The target was an ABC transporter substrate-binding protein from Nitrosotenuis, or possibly one domain of it.

Target sequence: MHAKRIVSFLPSATELMYELGAEENIVGVTHECIYPQQAKTKLRIINSVFDPEKMTSKQIDDKVSELVREGKDIFTVNEANLKEANPDLIIAQGTCAVCSAYTNEVNKALQILQKRPQVLVLDPHTIEEILGTIIEIAQKIGKEKEGEKLAESLKKELILSNPKMSKVKKCCA

Starting minibinder sequence: GKEKKKEEDFILYINFLLPFAPTIKGMLKIVAAVEEILKKADSEEELIRLIREFFEDNGYVFSSEKKSRLLYAERKLKQ

Backbone model:
């Protein structure tokens, strides 16, 4: 059973789904999902609580310090957009709860939604693990062949551009 | 020692930078670049500058939004 209504909290996962031809299944993204340009037309589920593009470096520093001191998030969830998106899958990163809108915002999203989506938590640290996330996402969206092809192509490209990588074998993952 | 600190910094910055990569190729490039960036940076300001240069050299915009998220994450992790 493949996911049909996907909310992505991870810009690279958003781009990957376009690369795999699954953009019709993207029902929500974050304000950081700006590539490809078409991603900007998707519903915005996550936004920042302030607009750093309208602030000086000192104003940003002061605001960030205030939010951390108060135990507040830097992000907010648009509840109306989330309910409209009505996802069956949320893609998020699990290793840096504070680097993006993931730990607190995923939990808030699960509290808002009537029907609980699957949550795919990605935690890559290595080239092999990043290639593995392609396989994981592709499997969730029914693009297994396209995912295998893309992962193999990227691995091949890495070996050609860096011969030291020629000892990298196929992962049995 | 200093090698253990750099390994810890490597994991930290991998975890931190990957969500900001706009593409899968960008994620792969970040892993390749982080070791080199950590060798060069002598201060937090220089680290941010080198990350900005990496993003710009690869066609990514390192906006005030990304800077604020980097700062927020670093302070939350030190909390």
């Amino acid at each position: 059973m493949h996911a049909k209504r996907i909310v992505s909290f991870l810009p690279s996962a958003t781009e990957l789904m376009y690369e795999l031809g699954a953009e019709e299944n993207i029902v929500g993204v974050t304000h950081e999902c700006i590539y490809p340009q078409q991603a900007k037309t998707k519903l915005r589920i996550i936004n920042s609580v302030f607009d750093p593009e309208k602030m000086t470096s000192k104003q940003i520093d002061d605001k960030v310090s205030e939010l951390v001191r108060e135990g507040k998030d830097i992000f907010t969830v648009n509840e109306a957009n989330l309910k409209e998106a009505n996802p069956d899958l949320i893609i998020a990163q699990g290793t840096c709860a504070v680097c993006s809108a993931y730990t607190n915002e995923v939990n808030k999203a699960l509290q808002i939604l009537q029907k609980r989506p699957q949550v795919l938590v990605l935690d890559p640290h290595t080239i092999e693990e990043i290639l593995g996330t392609i396989i994981e996402i592709a499997q969730k969206i029914g693009k297994e062949k396209e995912g295998e092809k893309l992962a193999e192509s990227l691995k091949k490209e890495l070996i050609l551009s860096n011969p030291k990588m020629s000892k990298v074998k196929k992962c049995c993952a | 020692g200093k090698e253990k600190k750099k390994e810890e910094d490597f994991i930290l910055y991998i975890n931190f930078l990957l969500p900001f990569a706009p593409t899968i190729k960008g994620m792969l490039k970040i892993v390749a670049a982080v070791e080199e960036i950590l060798k060069k940076a002598d201060s937090e300001e220089e680290l941010i500058r080198l990350i900005r240069e990496f993003f710009e050299d690869n066609g990514y915009v390192f906006s005030s939004e990304k800077k604020s998220r980097l700062l927020y994450a670093e302070r939350k992790l030190k909390q």

All structures were modeled, and every binding outcome was predicted from the modeled interface rather than measured.

The first mutant, I14->N/P19->I/I24->Q/L28->Q, was computed to be strongly unfavorable relative to the starting design. It could not be placed on the target with confidence. In the starting binder, I14 and P19 of helix 1 had rested against target H125 and Q93, respectively. In helix 2, I24 had touched target I130 and I134, while L28 sat in a nonpolar patch formed by target I127, I130, L131, L154 and L158. Burying polar glutamines there was probably costly, although the four replacements were not tested separately.

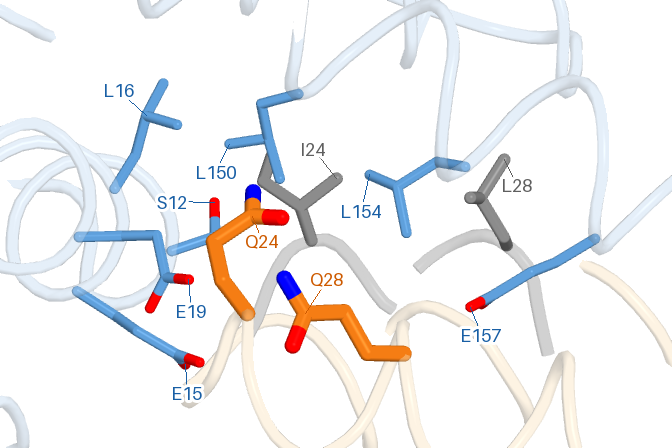
Binder replacements I24->Q and L28->Q are shown near target E15, L16 and L154, with old side chains in gray, new ones in orange and target residues in blue. Only one of the repeated predictions is pictured each time, with dashes for its possible hydrogen bonds; the text goes by what most predictions agree on, which may be fewer bonds.

For A21->R/K66->L/L71->E, predicted affinity fell sharply, and no reliable bound model emerged. Binder A21, in the loop after helix 1, had only grazed target P11 and S12, and K66 in helix 4 had just reached target E32. Binder L71 had lain against target D61 and V64. A glutamate at that position would face the like charge of D61, and losing K66 removed a positive charge near E32, so the electrostatic match may have suffered.

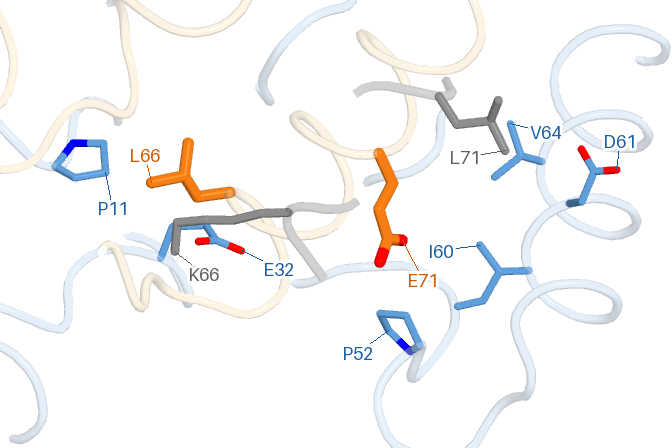
Binder replacements L71->E and K66->L are laid onto the earlier design's pose, near target E32, D61 and V64.

The predicted effect of V31->I/R75->Y/L77->I was negative, and the binding mode was uncertain. Binder V31 in helix 2 had contacted target I127, and L77 in helix 4 had contacted target V98; both replacements were conservative. Binder R75 had formed a salt bridge with target D61 and hydrogen bonds to the D61 backbone and S65. Tyrosine could not supply the salt bridge, but without a dependable model this remained only a possible cause.

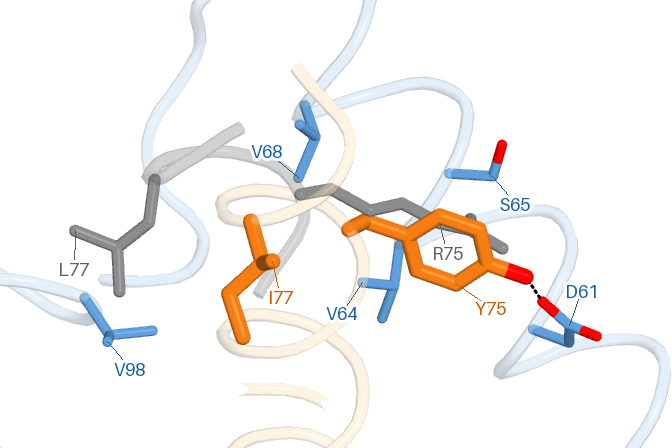
Binder replacements R75->Y and L77->I are shown with target D61, S65, V68 and V98.

With E65->D/L71->K/A73->M, all in helix 4, predicted affinity was essentially unchanged, and the starting design remained the current lead. The shorter D65 lost the hydrogen bonds that E65 had made to target H31, S48 and E53, yet stayed near the like charge of target E32. Binder K71 gave up the contact with target V64 but formed a salt bridge with D61, and M73 touched target C99 as alanine had. Gains and losses may have canceled.

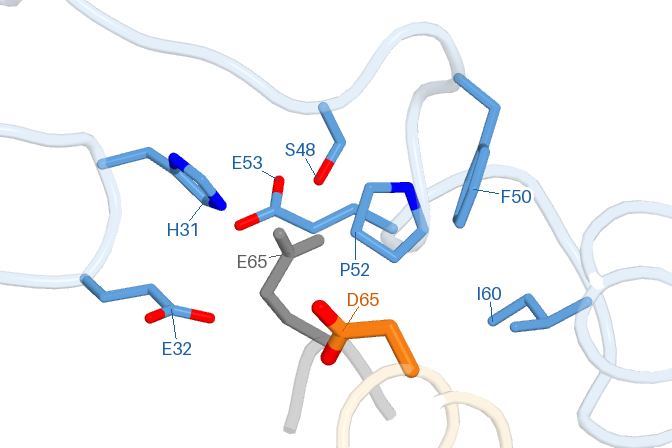
Binder replacement E65->D is shown with target H31, E32, S48, P52 and E53.

Predicted affinity dropped steeply for P22->F/V31->P/A73->V/R75->Y, which had no trustworthy placement on the target. Binder P22 had been a loop residue at the fringe of target P11, S12, E15 and Y35, and A73 had rested on target C99. Proline lacks a backbone NH, so at position 31 it may have disrupted helix 2 where valine had met target I127. The tyrosine at position 75 again removed the charge that had paired with target D61.

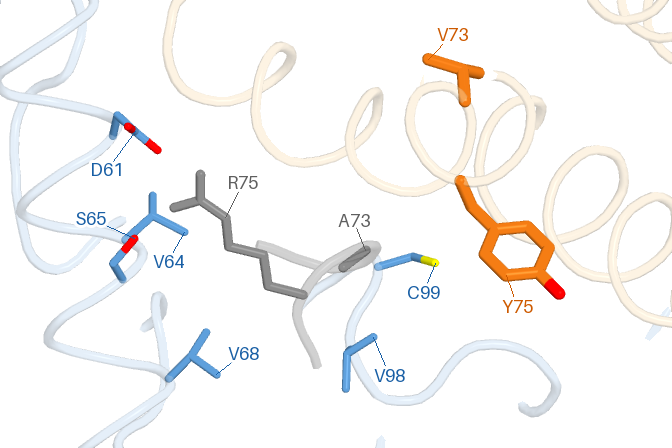
Binder replacements R75->Y and A73->V are laid onto the earlier design's pose, near target D61, S65 and C99.

The mutant P19->G/K25->R/M27->Q was computed to be strongly favorable and became the current lead. In helix 2, R25 retained the lysine's salt bridge with target E157 and its contact with L154, and added a salt bridge with target E19. Binder Q27 lay against target S12 and I130 as methionine had, but its amide also formed a hydrogen bond with S12. In helix 1, G19 only brushed target Q93, on which proline had rested. Elsewhere, binder N15 exchanged a hydrogen bond with target H125 for one with D123, binder S64 gained one with target D61, and binder E65 lost its bond to target H31. The added polar pairings plausibly helped, as might removal of a helical proline, but no replacement could be credited alone.

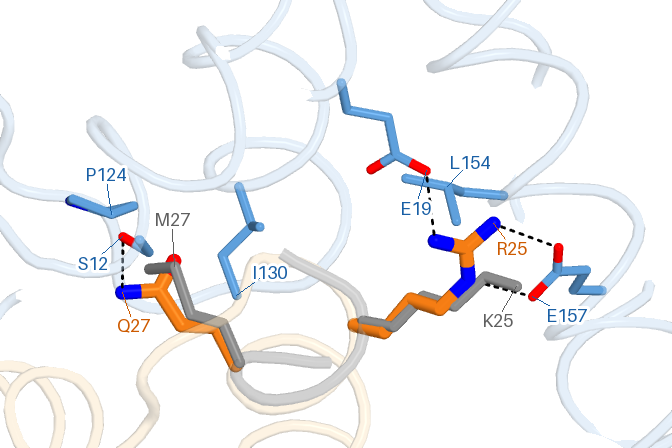
Binder replacements K25->R and M27->Q are shown with target S12, E19, I130, L154 and E157.

For I14->N/F16->V/T23->V/Q27->M, the predicted effect was strongly negative, and the complex could not be modeled reliably. The replacements in helix 1 made I14 polar where it had touched target H125 and shrank F16 where it had covered target C99. Loop residue T23 lost its hydroxyl group beside target E15 and Y35, and restoring M27 removed the amide that had bonded to target S12. Any of these changes could have contributed.

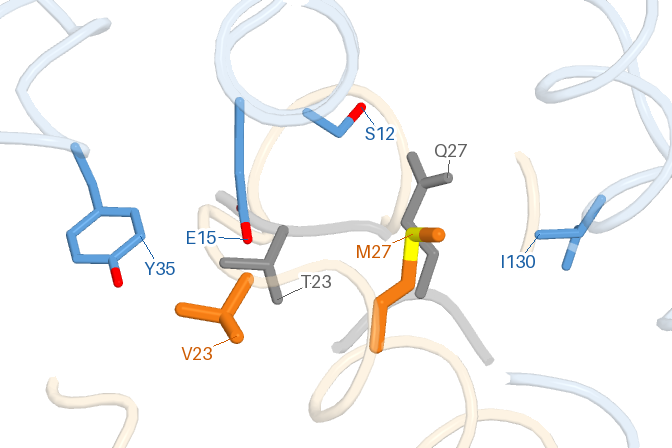
Binder replacements T23->V and Q27->M are shown with target S12, E15, Y35 and I130.

The combination T23->R/I24->M/E36->G was computed to be highly unfavorable and left the binder's position unresolved. Binder T23 had fitted against target E15 and Y35, while I24 had bonded to E15 through its backbone and touched target I130 and I134. Longer side chains may have crowded this junction at the start of helix 2. Binder E36 had made only marginal contact with target N162 and K164, but glycine could have loosened the helix.

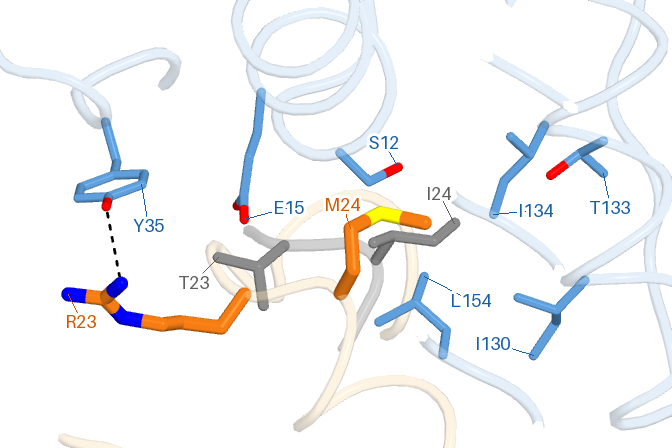
Binder replacements I24->M and T23->R are shown with target E15, Y35, I130 and I134.

Predicted affinity rose with I24->V/L71->K/A73->M, which was carried forward as the current lead. The smaller V24 kept the contact with target I134 and gained L16, while losing I130 and the backbone bond to target E15. Binder L71 and A73 had made no persistent contacts in the preceding lead; K71 now formed a salt bridge with target D61, and M73 reached target C96 and V98. Binder S64 shifted its hydrogen bond from target D61 to S57, and binder R25 lost its pairing with target E19. The same helix 4 replacements had produced no net predicted change alongside E65->D in the starting design, so their value may have depended on the accompanying residues.

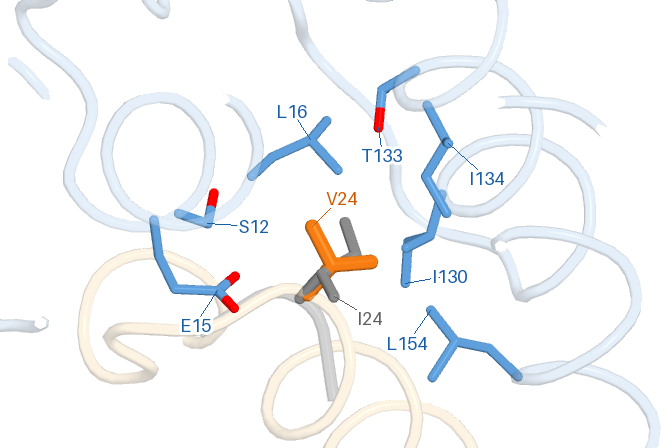
Binder replacement I24->V is shown with target E15, L16, I130 and I134.

The mutant S63->T/K67->E/R75->H was computed to be roughly neutral and was not retained. These positions, in and just before helix 4, had no consistent target contacts before or after replacement, although binder L28 lost touch with target L158. The salt bridge that R75 made in the starting design was already absent from the current lead, which probably explained why histidine was tolerated.

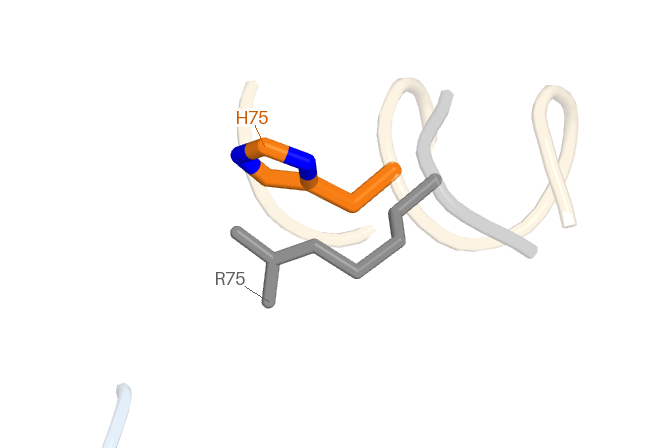
Binder replacement R75->H is shown, with no target residue close enough to be drawn.

With I11->V/D57->F/E65->L/M73->Y, predicted affinity fell. Binder V11 preserved the helix 1 contact with target H125, and position 57 in helix 3 lost only a marginal contact with target K170. Binder L65 still touched target F50 and removed the like charge near E32, but could not reproduce the hydrogen bond to S48. Binder Y73 kept target V98 but lost C96, and binder F16 also lost V98. Poorer coverage of this target loop and the missing hydrogen bond may have outweighed any relief of charge repulsion.

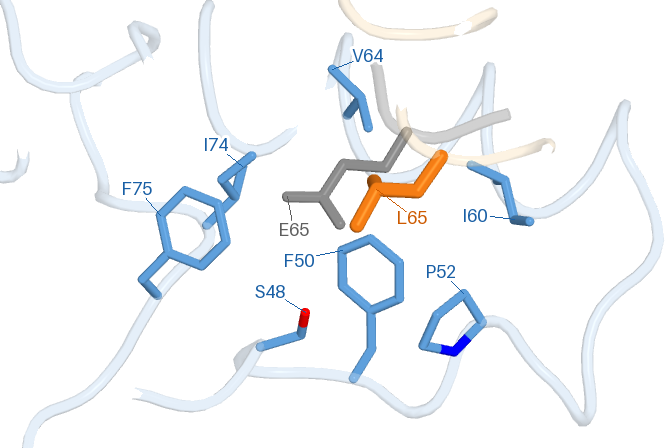
Binder replacement E65->L is shown with target S48, F50, P52 and I74.

The mutant F16->H/V24->I/L28->Y was computed to be unfavorable, and the binder shifted on the target. Binder F16 had covered target V98 and C99, whereas the more polar H16 made no lasting contact. Binder I24 recovered its original interactions. Binder Y28 stayed in the nonpolar patch and bonded to the backbone of target L154, but lost L131. Helix 1 also lost the contacts of I14 with target H125 and of N15 and L18 with target P124, suggesting that it was less well seated.

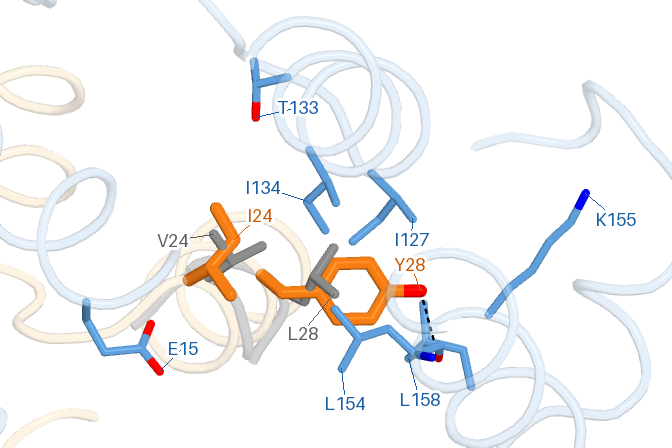
Binder replacements L28->Y and V24->I are shown with target E15, I127, I134, L154 and L158.

For T23->Y/V24->W/S68->L, predicted affinity fell markedly, and no dependable complex was obtained. Binder T23 had lain against target E15 and Y35, and V24 against target L16 and I134; aromatic rings were probably too bulky for this junction. In helix 4, S68 had touched target V64 and formed a hydrogen bond with D61, which a leucine side chain could not provide.

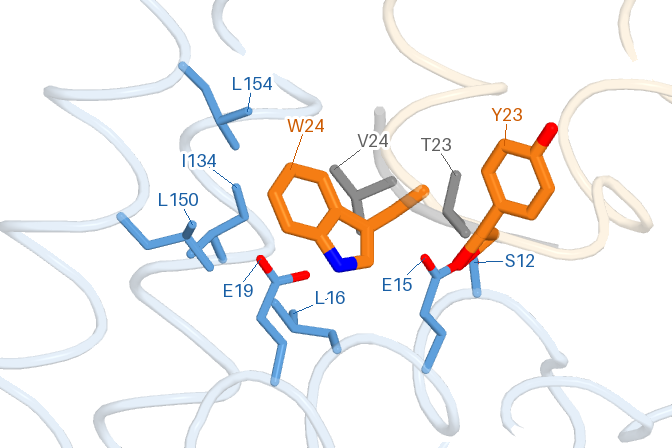
Binder replacements V24->W and T23->Y are shown with target E15, L16, I134 and L154.

The predicted effect of L12->M/L28->F/A32->I/K67->E was positive, and this mutant became the current lead. In helix 1, M12 touched target C96, whereas leucine had touched T95. Binder F28 occupied the same nonpolar patch as leucine, including target L131. Binder A32 had scarcely reached target L158 and N162, but I32 rested on target M165, extending the nonpolar contact along helix 2. Position 67 remained without a stable partner. Binder R25 regained its salt bridge with target E19, while V24 lost target I134. The added nonpolar contact was a plausible, though unisolated, source of the gain.

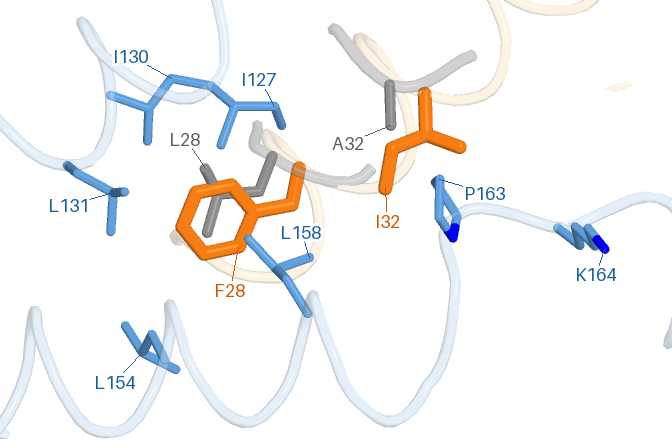
Binder replacements L28->F and A32->I are shown with target I127, I130, L131, L154 and L158.

Predicted affinity held about level for N15->R/F28->L/E65->D, which was not carried forward. Binder N15 had formed hydrogen bonds with target Q93, T95, D123 and P124. Arginine kept those with Q93 and D123 and added a salt bridge with D123, but lost the others. Binder L28 gave up target L131, while D65 gained a hydrogen bond with target S48 and stayed near E32. Unless these changes offset one another, phenylalanine at position 28 was not essential to the preceding gain.

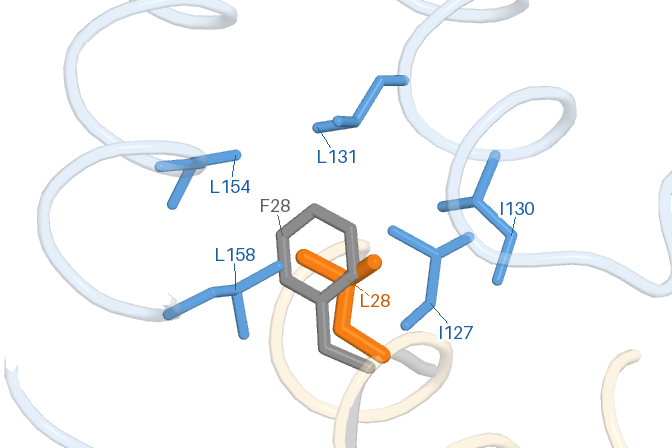
Binder replacement F28->L is shown with target I127, I130, L131, L154 and L158.

The best design overall carried L12->M/P19->G/I24->V/K25->R/M27->Q/L28->F/A32->I/K67->E/L71->K/A73->M. Its predicted affinity was far above that of the starting design, and its interface was modeled with confidence.

Final sequence: GKEKKKEEDFIMYINFLLGFAPTVRGQFKIVIAVEEILKKADSEEELIRLIREFFEDNGYVFSSEKESRLKYMERKLKQ

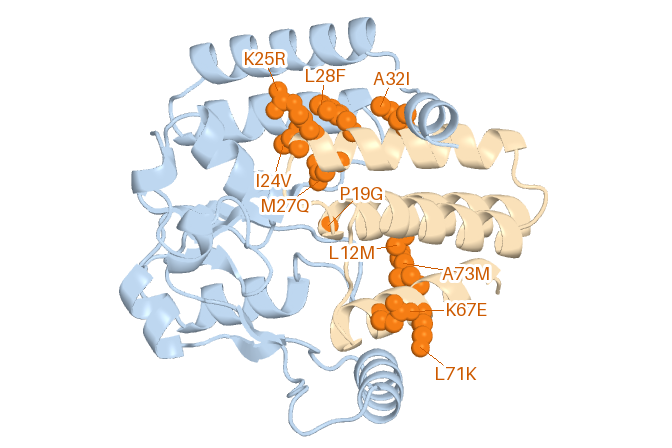
The whole final complex is shown with the target in pale blue, the binder in pale orange and the side chains that differ from the start as orange spheres.

Taken together, the predictions favored a nonpolar face on binder helix 2, with leucine or phenylalanine at position 28 in the patch around target I127, I130, L131, L154 and L158. It was flanked by valine or isoleucine at 24, V31 against target I127 and I32 against target M165. Polar partners suited the rim: R25 for target E19 and E157, and Q27 for target S12. In helix 1, the preferred designs had a small residue at 19, nonpolar I14 on target H125 and a hydrogen-bond donor at 15 near target D123. The target loop containing C96, V98 and C99 was covered by binder M12, F16 and M73, while helix 4 offered S68 and K71 to target D61 and R69 to target E32.

Because every mutant combined several replacements, the features to avoid were tentative. The predictions disfavored mutants with long or bulky side chains at binder positions 23 and 24, polar groups at 14, 16 or 28, proline within helix 2, an acidic residue at 71, or leucine in place of the hydrogen-bonding residues at 65 and 68.